# Reshaping a minibinder for a Streptomyces ASCH domain protein

The target was an ASCH domain-containing protein from an unclassified Streptomyces, possibly a single domain of it: MNSQSLYFHPDYLDAVRAGRKTTTVRFRDPVEAGPVSLVFELDEEVVLPGVVTQVTEKTVARLSDVDARADGFRDLAELHDRLRYHYPDIGPADTITVVHFRPVR

The starting binder was a 72-residue minibinder: MESPIERKARRFRERAEAGLIRDVWREFRPIRRELRRAAAAEPDPALAARYRATLKALFRFVRANHKPDWQI

Co-folded model of the target and the binder:
Amino acid sequence: MNSQSLYFHPDYLDAVRAGRKTTTVRFRDPVEAGPVSLVFELDEEVVLPGVVTQVTEKTVARLSDVDARADGFRDLAELHDRLRYHYPDIGPADTITVVHFRPVR
Amino acid sequence: MESPIERKARRFRERAEAGLIRDVWREFRPIRRELRRAAAAEPDPALAARYRATLKALFRFVRANHKPDWQI
């Protein structure tokens, strides 16, 4: 079993802790199901133990408001804005993975 | 006396300051992991504290000078 870490923008820490963000969308970044460290690099590092429960694939064009809310965002427009922020070269035909995760107790 | 992990951290910072590292965060993260493990395993509390201080200073340097590749 390898040690996998997912690095998030610190703004998402509250949503992850609250259970509002249960997915992350990755582009050209393979993720495997299983144990994971959820890492937030604030002034000090915050690490939440977690598990990736499912990994699915779709194109950016197939993302929906349901996907956006699971990712911790208000709607699809916000998800698209954040995707362009994180992946400036991403386009609607690109394949992404939807990584389902939860913190473990 | 400088330990091997402290030397690695110092050399990394020197290279980063000189602009010689393409992806500073990618190189930093393994060093942070190694420093954290060394501090946790160290029976001498003064040396353990020194490792944690090295890590804190290095993290602040990296955070202040290099945009991280944080993800959605």

The site on the target included a strand and loop running from Y7 to H9, an acidic stretch from E41 to E45 containing the hydrophobic L42, and residues T24 to R26 and D29. Beside these lay a largely nonpolar group formed by Y12, F73, R82, L83, H86 and Y87.

All structures and binding effects here were predicted by a model, and experiments might show otherwise. Each design made one substitution in the template, meaning the best binder so far. Substitutions always refer to binder residues.

## 1. Q71P

Q71, in the binder's C-terminal loop, became proline. Its contacts were unknown because the starting binder could not be placed reliably on the target. The design underperformed in silico and was dropped. Its placement was also uncertain, so contacts could not explain the result, although proline restricts the backbone and lacks an amide hydrogen to donate.

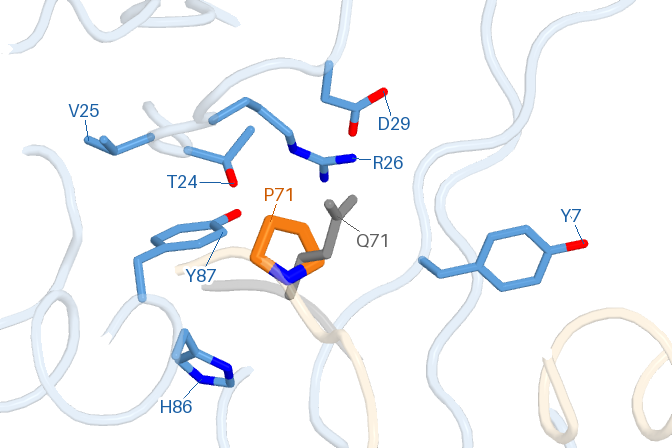
Q71P, with the old side chain in gray, the new one in orange, and target residues including Y7, R26 and Y87 in blue. Dashes in these pictures mark polar contacts in a single prediction; a bond that most other predictions lack is treated as absent in the text.

## 2. Q71K

The same glutamine, with no assignable partners, was changed to positively charged lysine. This was predicted to be harmless but no real help, and the template stayed. K71 did take a defined position, making backbone-to-backbone hydrogen bonds with target Y7 and H9 and resting against target R26, yet these contacts brought no clear overall gain.

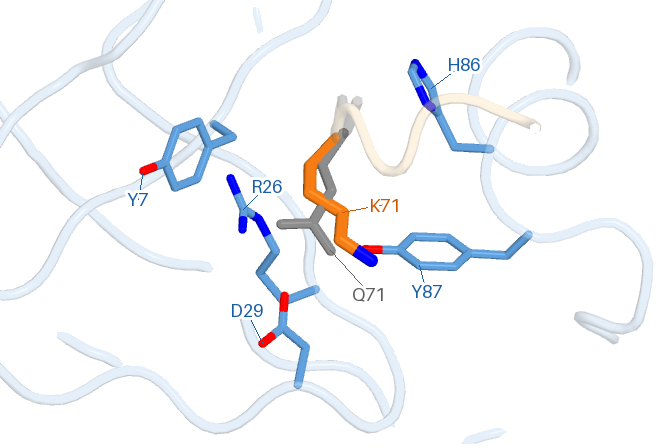
Q71K beside target Y7, R26, D29, H86 and Y87.

## 3. W70V

Valine replaced the neighbouring loop residue W70, whose contacts were likewise unresolved. The substitution was expected to hurt and was not kept. No dependable binding mode emerged, so the loss of a broad aromatic surface was only a possible cause.

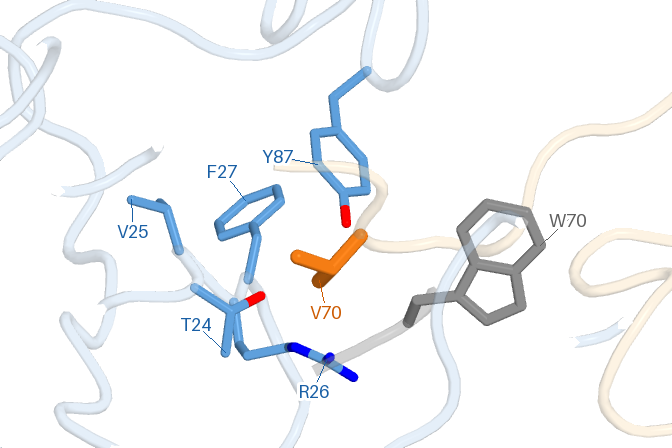
W70V near target T24 to F27 and Y87, with the old binder laid onto the new pose.

## 4. R29E

In helix 2, R29, which had no established partners, was switched to glutamate, reversing its charge. The prediction was that this would be harmful, and arginine stayed. The binder's position remained uncertain, though added negative charge might suit a site with an acidic stretch poorly.

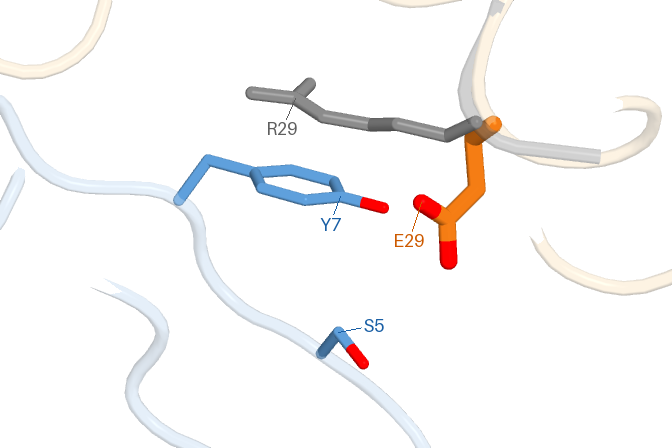
R29E near target S5 and Y7, with the old binder superimposed on the new pose.

## 5. L55A

L55 in helix 3, also without known target contacts, was shortened to alanine. The modelled interface improved greatly, and this design became the template. The binder now had a defined position, yet A55 made no lasting contact with the target. The benefit was therefore probably indirect: a small, helix-friendly residue may have let the helices settle into an arrangement that fitted the site.

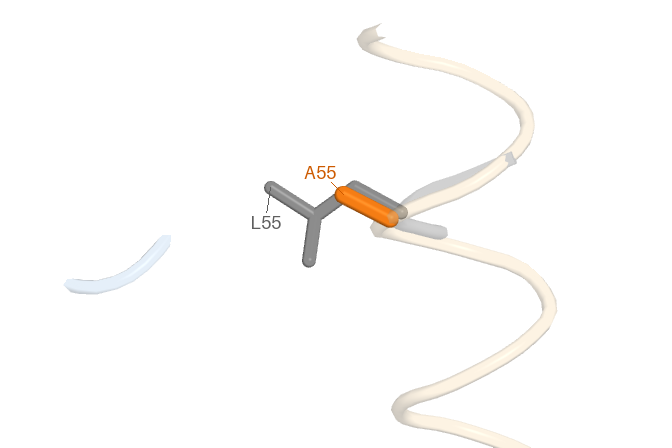
L55A, with the old binder laid onto the new pose and no target residue close enough to draw.

## 6. D69L

D69, in the C-terminal loop, only grazed target Y7 before being exchanged for leucine. This design underperformed badly in silico and was discarded. The binder could no longer be placed with confidence. So faint a contact hardly explained the loss; aspartate may instead have supported the loop's shape in a way hydrophobic leucine could not.

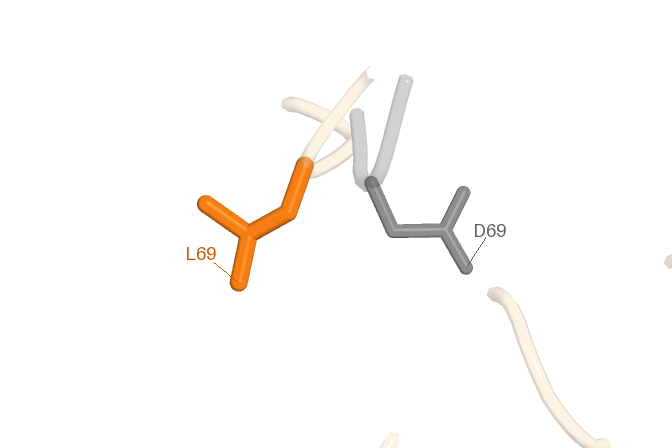
D69L, with no target residue near enough to show.

## 7. Q71K

Lysine was introduced at position 71 of the L55A template. Here Q71 paired its backbone with target Y7 and H9, leaned on target R26 and hydrogen-bonded to target Y87. The design outperformed the template in silico, making L55A+Q71K the new one.

K71 preserved the backbone pairing and the R26 contact, while trading the Y87 bond for a salt bridge with target D29. That charge pair, absent in design 2, probably supplied the gain. A substitution that was neutral in one background could thus be useful in another.

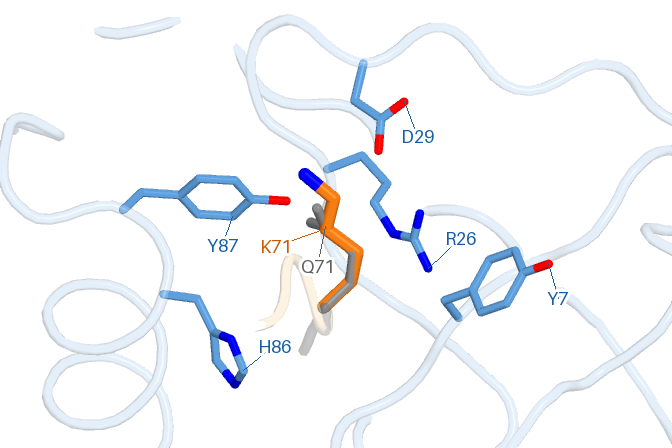
Q71K among target Y7, R26, D29, H86 and Y87.

## 8. R26K

The binder's own R26, in helix 2, had no persistent target partner and was changed to lysine. Although the charge was conserved, the substitution was predicted to be harmful and was left out. K26 did not engage the target either, so the contacts offered no explanation.

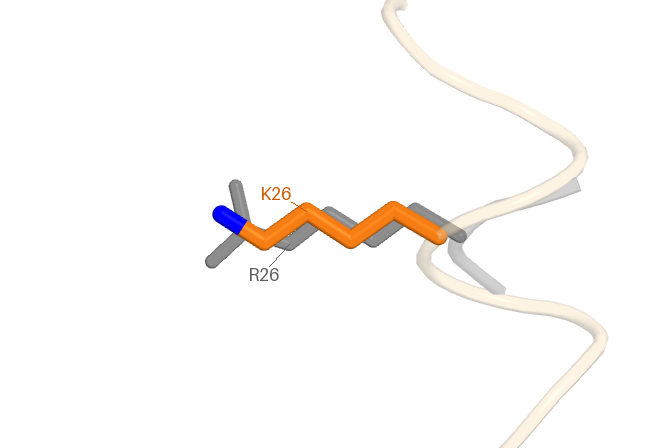
Binder substitution R26K, with no target residue within drawing range.

## 9. R22E

R22, a binder loop residue without stable target contacts, became glutamate. The modelled interface was essentially unchanged, and the template was retained. E22 also stayed clear of the target, which probably explained why reversing the charge mattered so little.

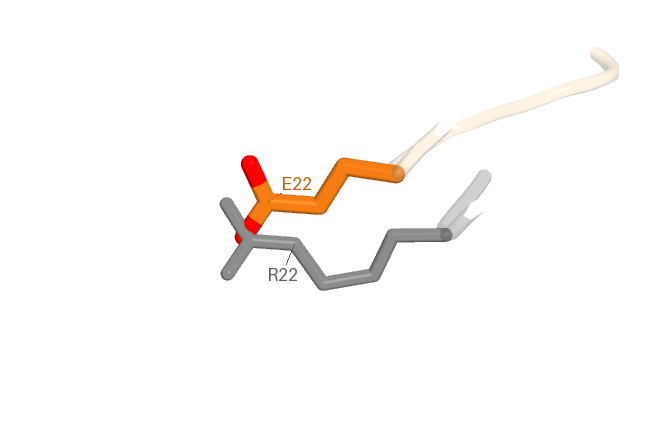
R22E, with no target residue close enough to appear.

## 10. W70T

Threonine replaced W70, which in this template lay against target F8, H9, P10 and E41. The tryptophan also hydrogen-bonded to E41 and made a backbone hydrogen bond to target H86. The modelled interface deteriorated sharply, so W70 was kept. With threonine, the binder lost its defined position. Like valine earlier, this small branched residue presumably could not fill in for an indole ring that combined broad packing with a hydrogen-bond donor.

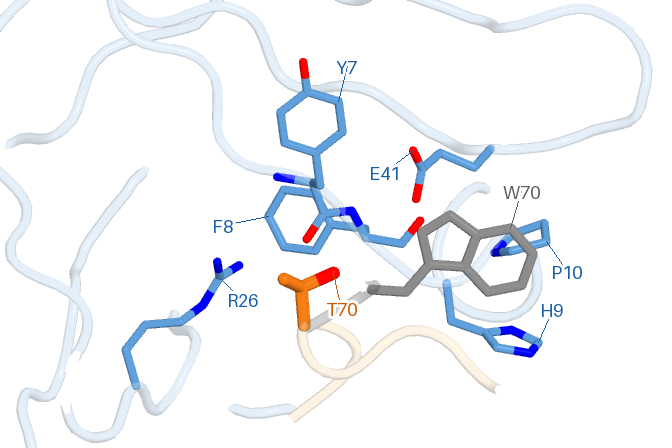
W70T with target Y7 to P10, R26 and E41.

## 11. S3T

Near the binder's N-terminus, the loop residue S3 made no sustained contact with the target and was changed to threonine. This was expected neither to help nor to hurt, and it was not adopted. T3 found no partner either, so the extra methyl group apparently had little to affect.

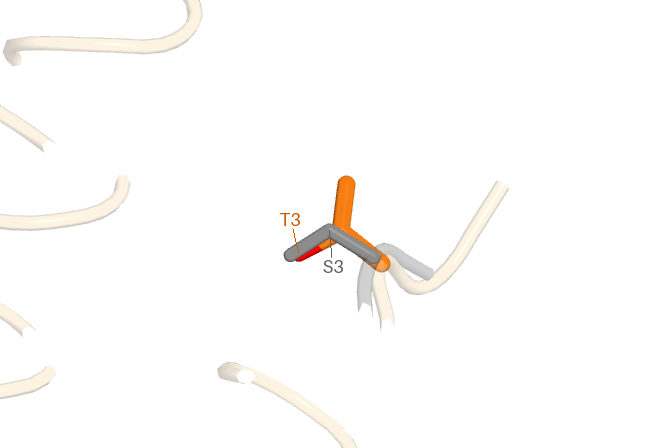
S3T, with no target residue near enough to draw.

## 12. F59I

F59 in helix 3 rested against target E41, L42 and D43, and isoleucine took its place. The substitution was predicted to be very harmful and was rejected. I59 merely brushed those residues. Binder R60 gained packing against target D43, but binder R33 lost its bonds to target Y7 and E45, and binder K71 lost its bridge to target D29. The shorter, branched side chain may have changed how the whole binder sat.

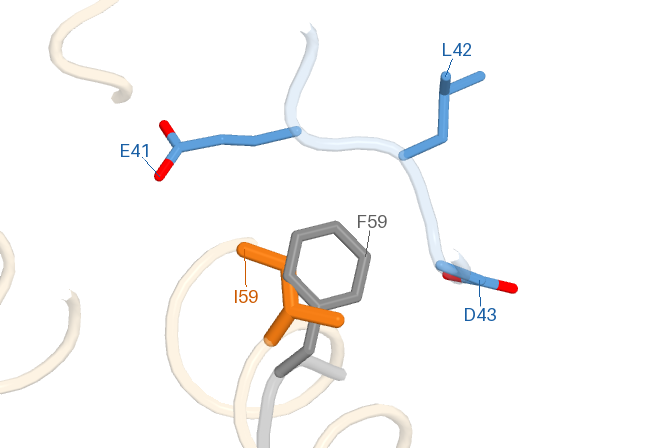
F59I facing target E41, L42 and D43.

## 13. R29T

Threonine was placed at binder position 29, where arginine had lain against target Y7 and formed a salt bridge with target E41. In silico, the design underperformed by a wide margin, leaving the template unchanged. No reliable binding mode remained. Neither threonine nor the earlier glutamate offered arginine's reach or positive charge, which suggested that this position needed those features.

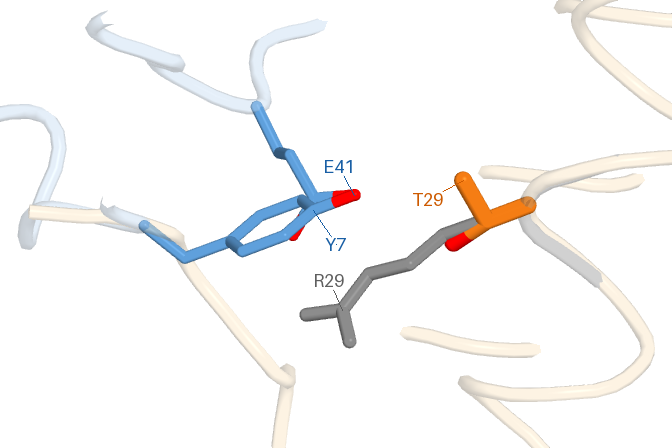
R29T near target Y7 and E41, with the variant laid onto the earlier design's pose.

## 14. R36A

R36 in helix 2 was trimmed to alanine. The arginine had packed against target E45, formed a salt bridge with it and hydrogen-bonded to its backbone. The substitution was predicted to be helpful, and the template became R36A+L55A+Q71K.

A36 made no steady contact of its own, but binder R33, about a helical turn away, now packed against E45. The neighbouring arginines may have been crowding the same glutamate. A residue with attractive-looking contacts could therefore still be dispensable.

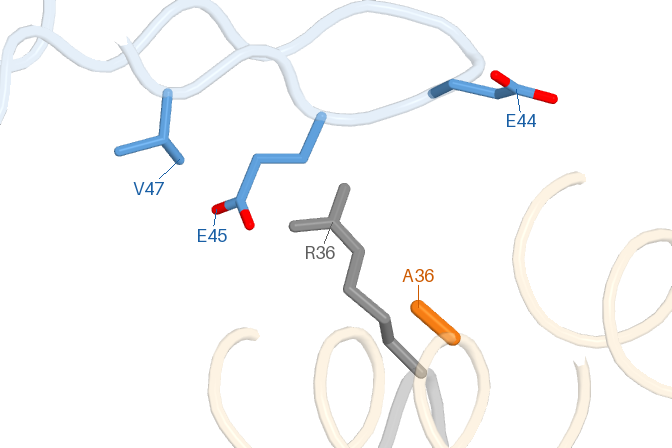
R36A beside target E44, E45 and V47.

## 15. F59L

Leucine was tried in place of binder F59, whose ring covered target E41, L42 and D43. It was expected to hurt considerably and was not carried forward. L59 held on to D43 alone. Together with the isoleucine result, this suggested that hydrophobicity was insufficient without the flat face of the ring.

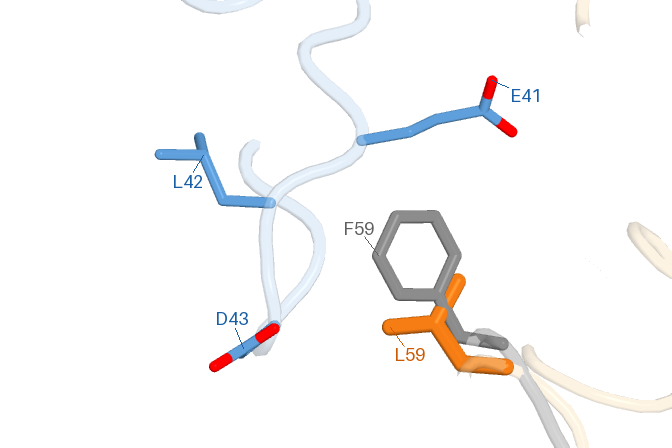
F59L next to target E41, L42 and D43.

## 16. R32L

R32 in helix 2, which hydrogen-bonded to the backbone of target L42 and D43 and lay against target E45, became leucine. The modelled interface deteriorated markedly, and arginine was retained.

L32 still touched E45, but its side chain could not donate hydrogen bonds, the likely cause of the decline. Binder R33 also lost its packing on target E45, and binder K56 and R60 lost contacts with target D43. New contacts from binder F59 to target E44 and E45, and from binder R63 to the target L42 backbone, did not compensate.

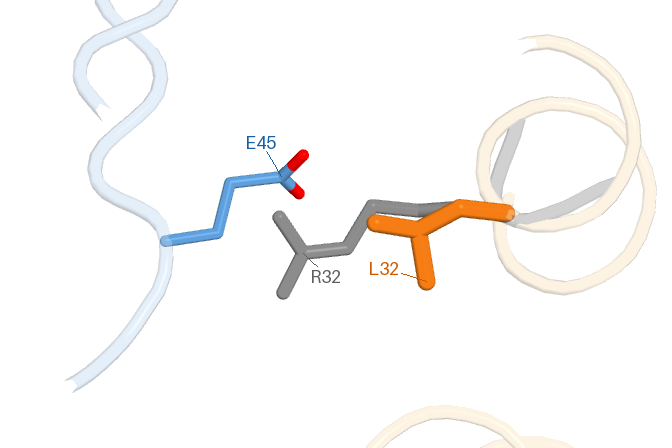
R32L near target E45, with the old binder overlaid on the new pose.

## 17. F59W

Binder F59, seated on target E41, L42 and D43, was enlarged to tryptophan. The design strongly underperformed the template in silico and was set aside. W59 packed against L42 and D43 and hydrogen-bonded to the L42 backbone, while binder R32 gained contact with target E44. However, the packing on E41 disappeared, as did the salt bridge from binder R60 to D43. Every replacement for F59 had weakened the E41 contact, suggesting that phenylalanine's particular shape mattered.

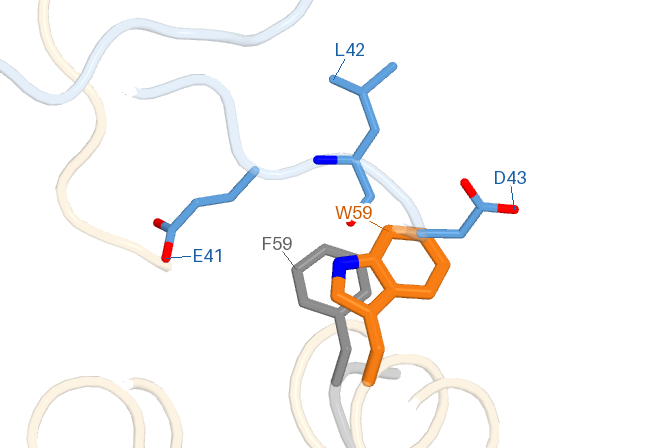
F59W alongside target E41, L42 and D43.

## 18. R33E

Glutamate replaced R33 in helix 2, which hydrogen-bonded to target Y7 and met target E45 through packing and a salt bridge. This reversal was predicted to be highly harmful, so the template stood. E33 only skimmed Y7 and no longer engaged E45, probably because the like charges repelled. A new salt bridge between binder K56 and target E44 did not make up the difference.

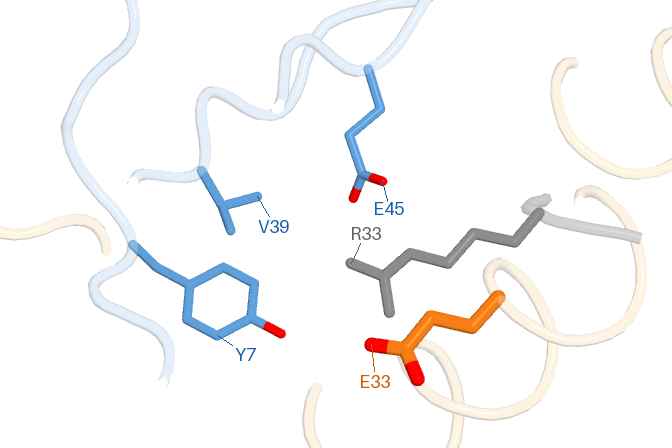
R33E with target Y7, V39 and E45.

## 19. W70S

Serine was substituted for binder W70, which contacted target F8, H9, P10, E41 and H86. The change was expected to hurt severely and was dropped. S70 touched only H9, binder K71 lost its backbone pairing with target Y7, and binder R33 stopped packing on target E45. Binder K56 and R63 gained salt bridges with target E44 and D43, respectively, without rescuing the design. As with valine and threonine, a small side chain seemed unable to anchor the loop.

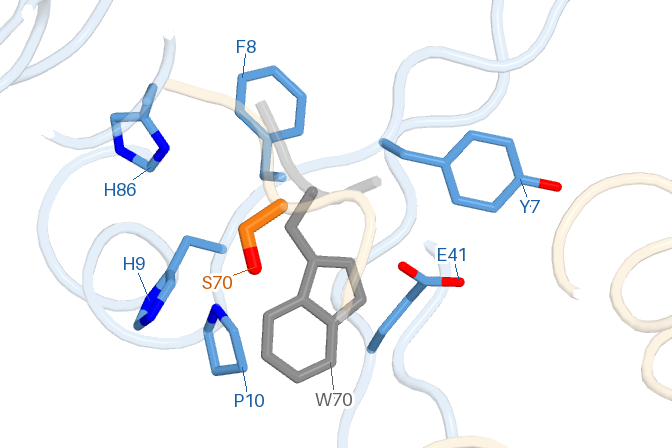
W70S among target Y7 to P10, E41 and H86.

## The final design and what the target favored

The best binder was design 14, carrying R36A+L55A+Q71K. It far outperformed the starting binder in silico and had a confidently predicted interface.

Its sequence was: MESPIERKARRFRERAEAGLIRDVWREFRPIRRELARAAAAEPDPALAARYRATAKALFRFVRANHKPDWKI

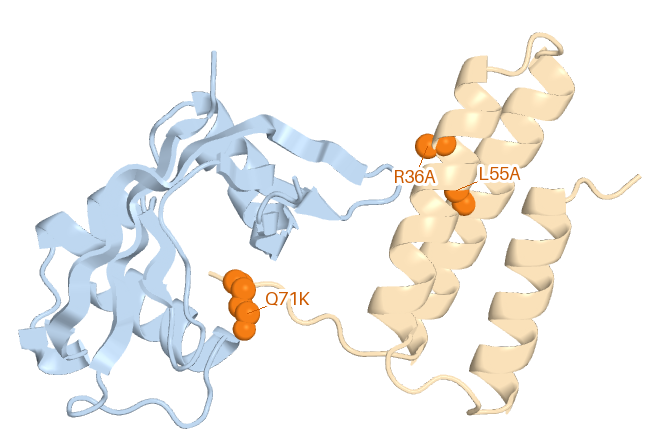
The final complex, with the target in pale blue, the binder in pale orange and the side chains from R36A+L55A+Q71K as orange spheres.

The predictions favored a binder whose C-terminal loop lay along target Y7 to H9. That loop called for a large aromatic tryptophan at 70 and a lysine at 71 that paired through its backbone while reaching target D29. Binder I72, never varied, nestled against target Y12, V25, F73, R82, L83 and H86 and made a backbone hydrogen bond to target T24.

Facing the target's acidic E41 to E45 stretch, the predictions favored long, positive hydrogen-bond donors: binder R29 for E41, R32 for the L42 and D43 backbone, and R33 for E45 and nearby Y7. Phenylalanine at 59 fitted this stretch better than aliphatic residues or a larger ring. Binder W25, K56 and R60 added contacts there but were not tested. Alanine was preferred at 36 and 55, apparently for indirect reasons.

The predictions argued against shrinking W70, reshaping F59, putting proline at 71, or placing the tested neutral or acidic residues at 29, 32 and 33. Having little contact with the target did not make a position safe to change: binder S3 and R22 tolerated their substitutions, but D69L and R26K were both expected to hurt.